Side-chain substitutions in a minibinder against an adhesin regulatory protein

The binder covers a mostly helical surface where serines and arginines surround exposed isoleucine and tyrosine side chains, next to a loop bearing a proline and another isoleucine. This surface belongs to an adhesin biosynthesis transcription regulatory family protein from Enterobacterales.

Target sequence, possibly a single domain: MPEEKFWLLAEISPIRSEKVLYALRDYLVLGYERKEVCARYDVSSSYFSIALGRISHVNRVVYSLAPYYADPGNDFFDRPY

Starting minibinder, 86 residues: SKAEQEALDDELEVLIKEFYDLIHNHTVKETKNLDGPGVKKFARKLKVYAKLSDEFLDAVEEGKSAKELVKLAKRLIKKVKKTIAQ

Co-folded model of the target and the binder:
């Protein structure tokens, strides 16, 4: 995926560990292998798998929102903040 | 004990995949069938899935053993299946 997309998903995810976030980024953006990124950042395989599942769920929710942004000019609330 | 640990790690990876597959597949299915009454029900289910996924993440961050995580994953899968059925 594009790097900008990854950091947007990461921003709205509950994942806060920098080492896990960079492991996910190297995997999803740069295409490094799972075993390599886990070793590189000292992240367990199970921790990586759970974090990947969590951000994948965030991505799925974002995908479900996409139709609500298809119309021009519908990217703001129609009520004052 | 090495073989036992590897078996637990393998089982855990299978359970993690099952847990997220259940959530992702149901999220896609429910999105296609939303109407007025269904929107509230779907929003409540999404909140449950987020909570269960956060329990999973918290447990691994706390350093739970593979054995503890397998037990937790099985319990969370049961809760996801119950929520899907509601």

All structures and binding effects here are predicted by a model, and none is an experimental measurement. Each mutant is made from, and compared with, the parent sequence, meaning the best design so far. Substitutions carry forward only where stated.

1. S53→N + D54→E alters neighbouring residues in binder helix 2. Their contacts are unknown because the starting design cannot be placed reliably on the target. By the model, the mutant is about as likely to bind as the parent sequence. Its placement is also uncertain, and keeping a polar residue beside an acidic one may change little.

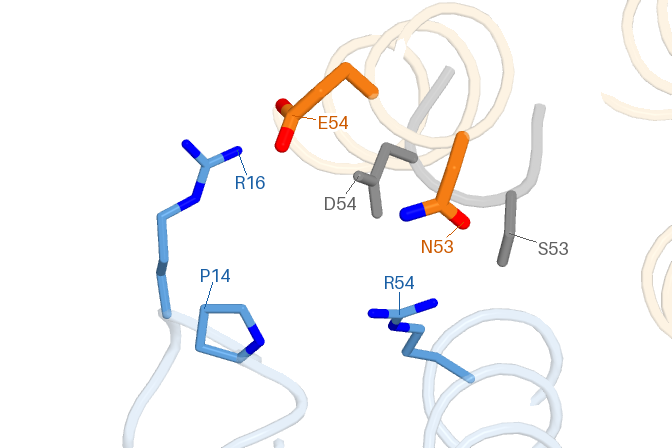
Binder S53→N + D54→E, with old side chains in gray, new ones in orange and target residues P14, R16 and R54 in blue. Dashes in these pictures mark polar contacts in a single prediction; the text counts only contacts that most of the models share.

2. V60→I adds one carbon to a helix 2 side chain with no established contacts. The predicted chance of binding stays level. This mutant does take a defined position, with I60 against target Y47 and I50, so the nonpolar patch seems to tolerate isoleucine without rewarding it.

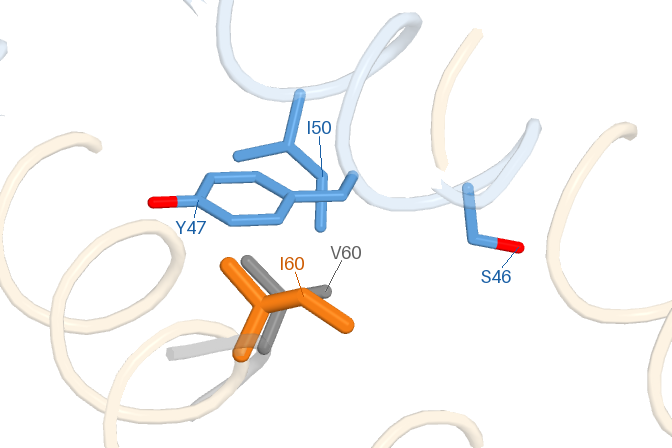
Binder V60→I with target S46, Y47 and I50.

3. V60→W replaces the same valine, its partners unresolved, with a large aromatic residue. The model finds this mutant less likely to bind. No dependable pose emerges, but tryptophan may need more room than the position offers.

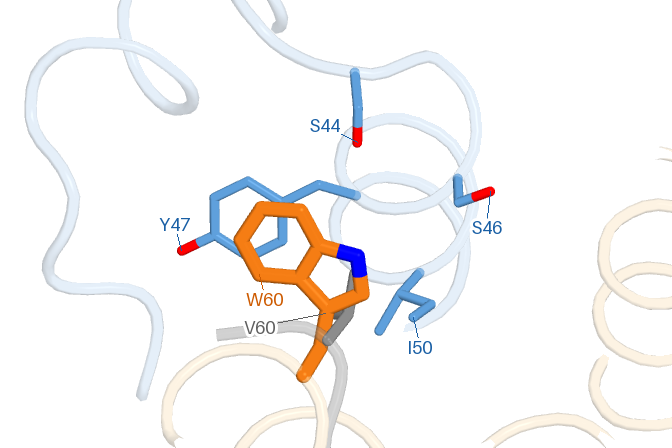
Binder V60→W with target S44, S46, Y47 and I50.

4. Y20→Q exchanges a helix 1 tyrosine, whose contacts are undetermined, for a flexible amide. Binding becomes less likely, by the model. The complex remains ill defined, though the result suggests that hydrogen-bonding ability alone cannot replace the tyrosine.

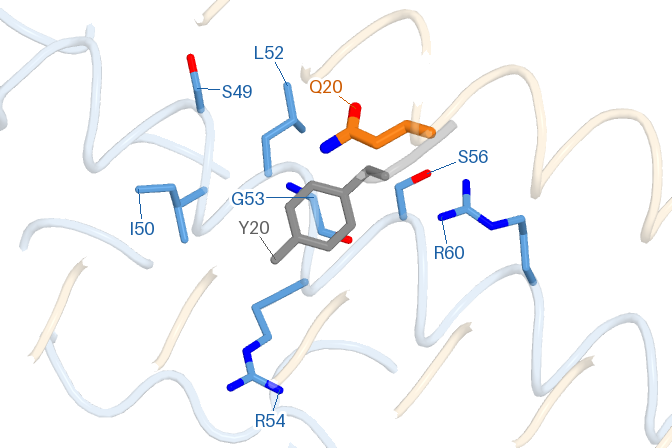
Binder Y20→Q with target S49, I50, L52, G53, R54, S56 and R60.

5. E13→R reverses the charge of a helix 1 residue with no known partner. The mutant is neither more nor less likely to bind in the prediction. Binder R13 lies against target R34, where repulsion between positive charges may cancel any benefit from packing.

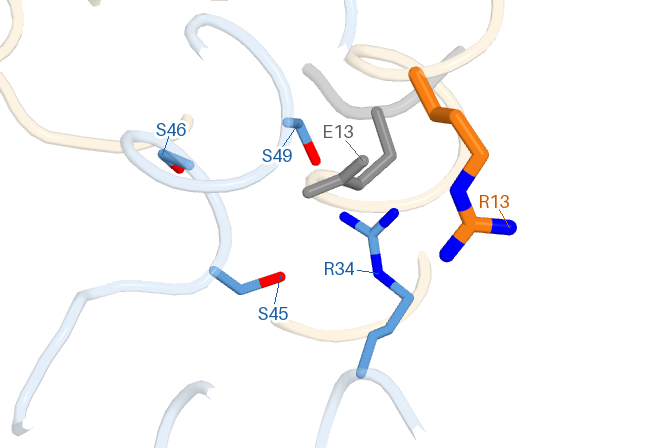
Binder E13→R with target R34, S45, S46 and S49.

6. Y20→H + D54→M puts a smaller ring in helix 1 and removes a charge from helix 2. Neither original residue has assignable contacts. The model rates the pair less likely to bind. Without a reliable pose or a test of either substitution alone, the loss cannot be apportioned.

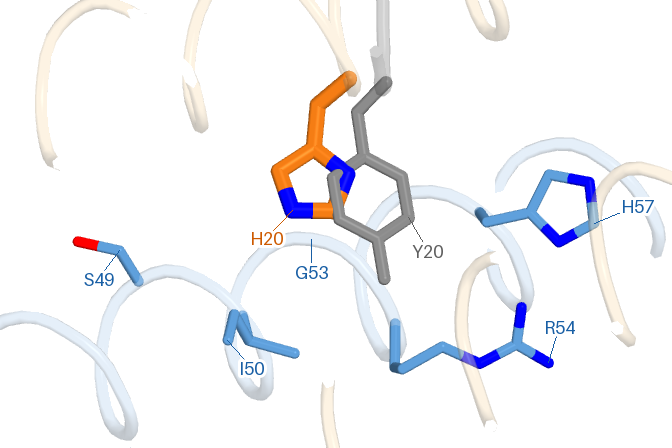
Binder Y20→H with target S49, I50, G53, R54 and H57.

7. L12→H puts a polar ring in place of a helix 1 leucine whose target neighbours are uncertain. This mutant is predicted to be less likely to bind. Its docking is unresolved too, but histidine may be too polar or too bulky here.

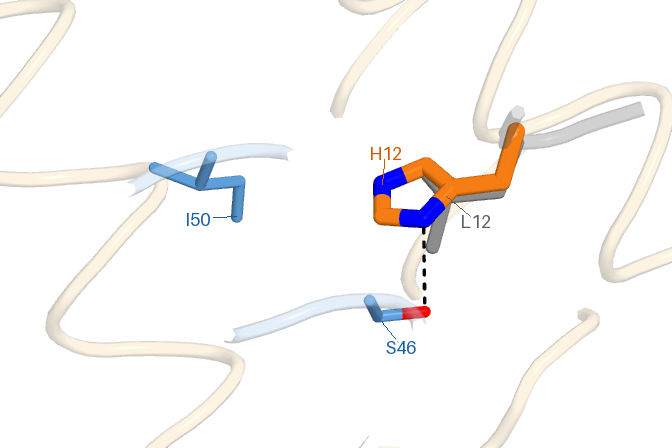
Binder L12→H with target S46 and I50.

8. Y20→L swaps the tyrosine, still without defined contacts, for an aliphatic side chain. The modelled likelihood of binding falls. No trustworthy structure explains why, but the glutamine, histidine and leucine mutants together suggest a preference for tyrosine's large ring, its hydroxyl or both.

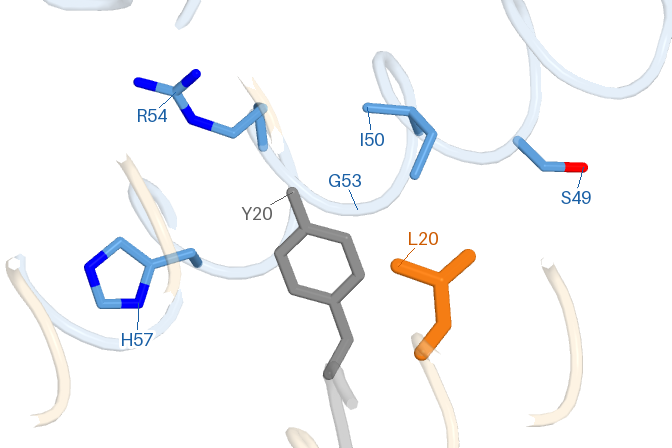
Binder Y20→L with target S49, I50, G53, R54 and H57.

9. H24→P changes the binder loop after helix 1, where the histidine's contacts are unknown. By the model, the mutant is more likely to bind, and it becomes the parent sequence. The binder now has a defined pose, although P24 makes no consistent contact with the target. Proline restricts backbone rotation, so it may help indirectly by stiffening the loop.

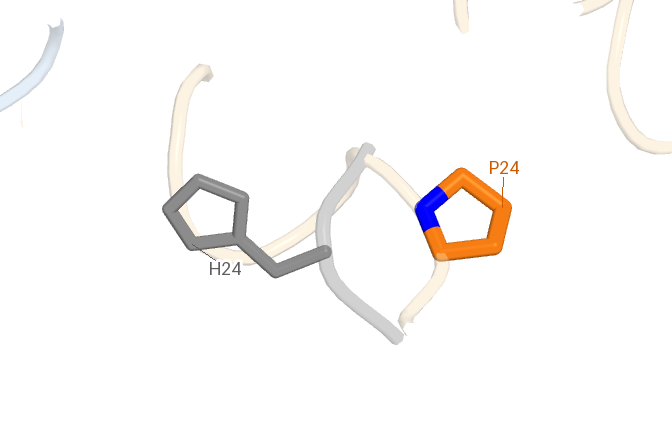
Binder H24→P, with the old binder laid onto the new pose and no target residue near enough to draw.

10. I16→V shortens a helix 1 side chain that rests on target S49 and I50. The model makes binding far more likely, and the substitution is kept. V16 touches only I50. Binder D9 now meets target S45 and hydrogen-bonds to S46, while binder Y20 settles against target H57. Hydrogen bonds disappear from binder E13 to target S45 and S49, and from Y20 to the backbone of target I50. The smaller residue probably lets the whole helix reseat in a way that outweighs those losses.

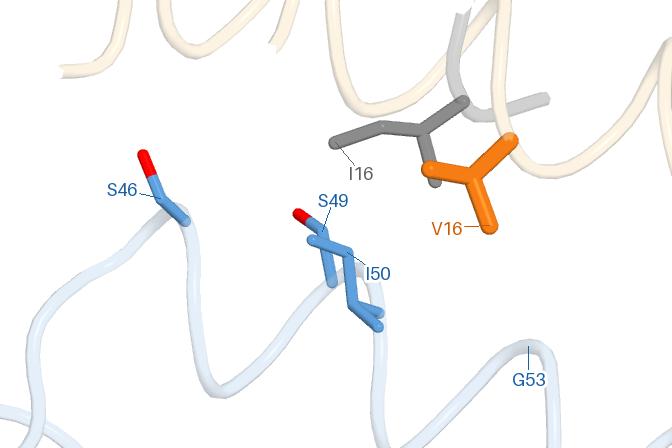
Binder I16→V with target S46, S49, I50 and G53.

11. L69→V trims a helix 3 residue that leans on target I50. Predicted binding is about as likely as before. V69 only grazes I50, and binder D9 loses its hydrogen bond to target S46. In possible compensation, binder E6 forms a salt bridge with target K35 and binder L12 reaches target S49.

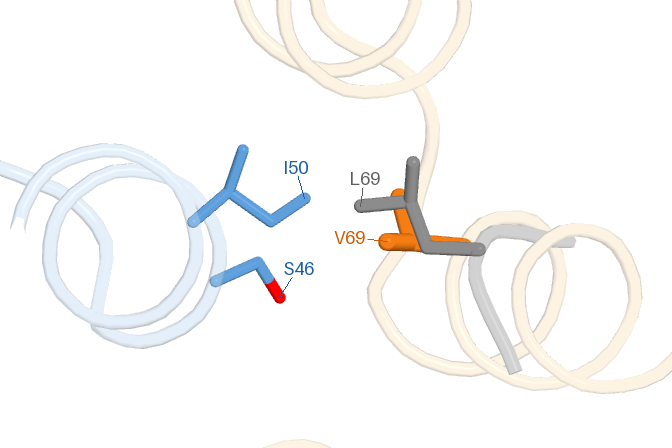
Binder L69→V with target S46 and I50.

12. F56→L + V60→G reduces two helix 2 residues. Both contact target I50, and V60 also touches target Y47. The mutant is more likely to bind, according to the model, and both substitutions carry forward. L56 stays on I50, while G60 scarcely reaches either target residue. Binder L12 gains contact with I50, and binder L57 with target I15. Removing bulk may let the surfaces fit more closely, though neither substitution can be credited alone.

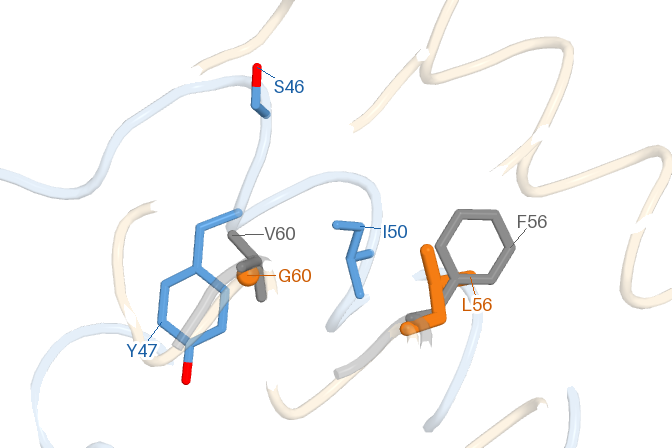
Binder F56→L + V60→G with target S46, Y47 and I50.

13. T31→G removes a binder loop side chain that has no lasting contact with the target. The model sees essentially no change in the chance of binding. G31 is equally unengaged, consistent with a position outside the interface.

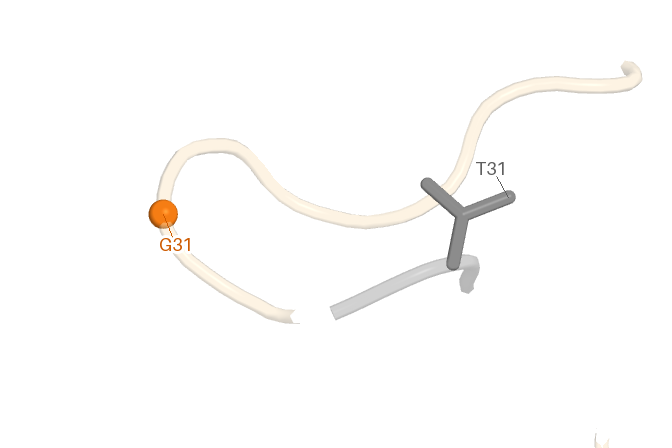
Binder T31→G, with the old binder superimposed on the new pose and no target residue within drawing range.

14. V14→K adds a positive charge in helix 1, replacing a valine that does not regularly touch the target. Binding remains about equally likely in the model. The lysine finds no stable partner either, and its charge presumably sits in solvent.

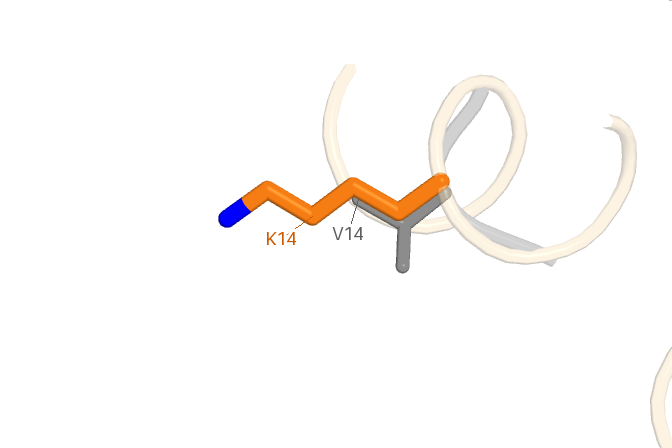
Binder V14→K, with no target residue close enough to show.

15. L57→M replaces a branched helix 2 residue that sits on the target loop at P14 and I15. The result is less likely to bind, by the model. M57 keeps I15, leaves P14 and reaches target I50 and R54, while binder S53 gains a hydrogen bond to R54. Leucine's fit against the loop seems to matter more than methionine's wider reach.

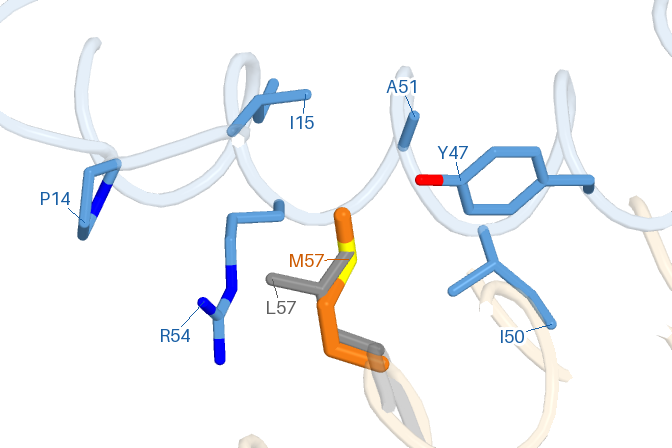
Binder L57→M with target P14, I15, Y47, I50, A51 and R54.

16. G60→F installs a ring in helix 2 where glycine just brushes target Y47 and I50. The model judges this mutant far less likely to bind. F60 presses on both residues, but binder L57 loses target I15 and binder E61 loses Y47. Elsewhere, binder E13 and V28 touch target R34 and Y68 respectively, and binder N25 hydrogen-bonds to target R60. The ring may act as a wedge that tilts the binder, in keeping with the tryptophan result.

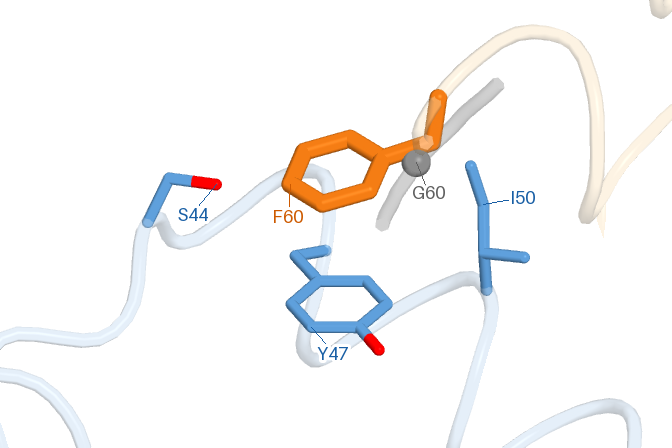
Binder G60→F with target S44, Y47 and I50.

17. D9→T + L56→M involves helices 1 and 2. D9 touches target S45 and hydrogen-bonds to S46, and L56 rests on target I50. Together the substitutions make predicted binding less likely. T9 and M56 keep the packing, but the hydrogen bond is gone. That loss is a plausible cause, although the methionine may also contribute.

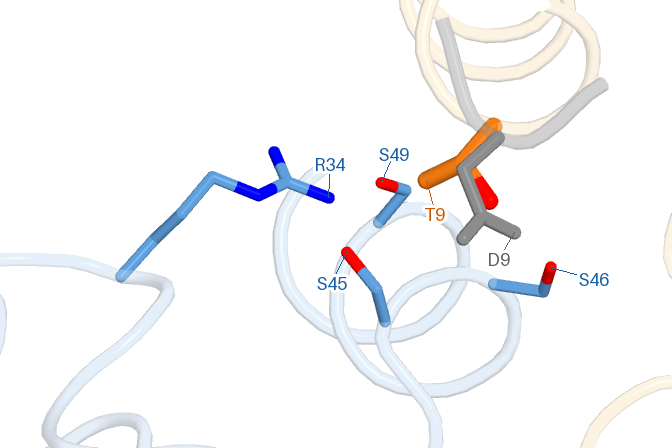
Binder D9→T with target R34, S45, S46 and S49.

18. L12→V shortens a helix 1 residue lying against target S46 and I50. The mutant is more likely to bind, by the model, and becomes the parent sequence. V12 retains only S46, so the contacts alone do not explain the gain. Taken with the histidine result, it suggests that a compact nonpolar residue suits this position.

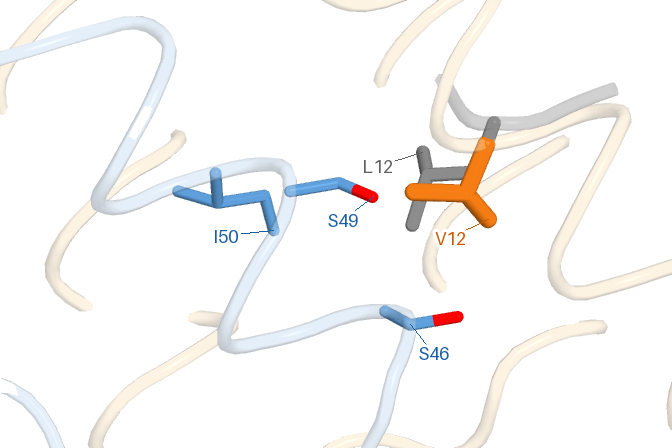
Binder L12→V with target S46, S49 and I50.

The best design overall carries L12→V + I16→V + H24→P + F56→L + V60→G. By the model, it is far more likely to bind than the start, and its interface is predicted with confidence.

Final sequence: SKAEQEALDDEVEVLVKEFYDLIPNHTVKETKNLDGPGVKKFARKLKVYAKLSDELLDAGEEGKSAKELVKLAKRLIKKVKKTIAQ

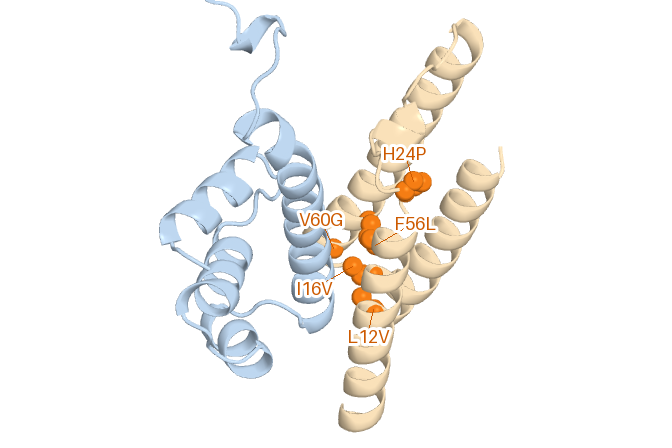
The final complex, with the target in pale blue, the binder in pale orange and side chains that differ from the start as orange spheres.

The predictions favor modestly sized nonpolar side chains around target I50, supplied by binder V16, L56 and L69, with another valine at binder position 12 against target S46. They prefer leucine at binder position 57, on target P14 and I15, and tyrosine at position 20, across target G53, R54 and H57. Proline at binder position 24 appears to help without steady contact.

Polar residues border this core in the model. Binder D9 hydrogen-bonds to target S46, binder E13 and D54 form salt bridges with target R34 and R54 respectively, and binder E61 lies on target Y47. The binder backbone hydrogen-bonds to target R60 at Y20 and I23, and to target R54 at S53. The value of each polar contact is less certain, since reversing the charge at position 13 makes little difference in the starting design.

The predictions disfavor aromatic residues at binder position 60, histidine at 12, methionine at 57 and the tested replacements of Y20. Above all, they favor leaving room for target Y47 and I50 over adding bulk to touch them.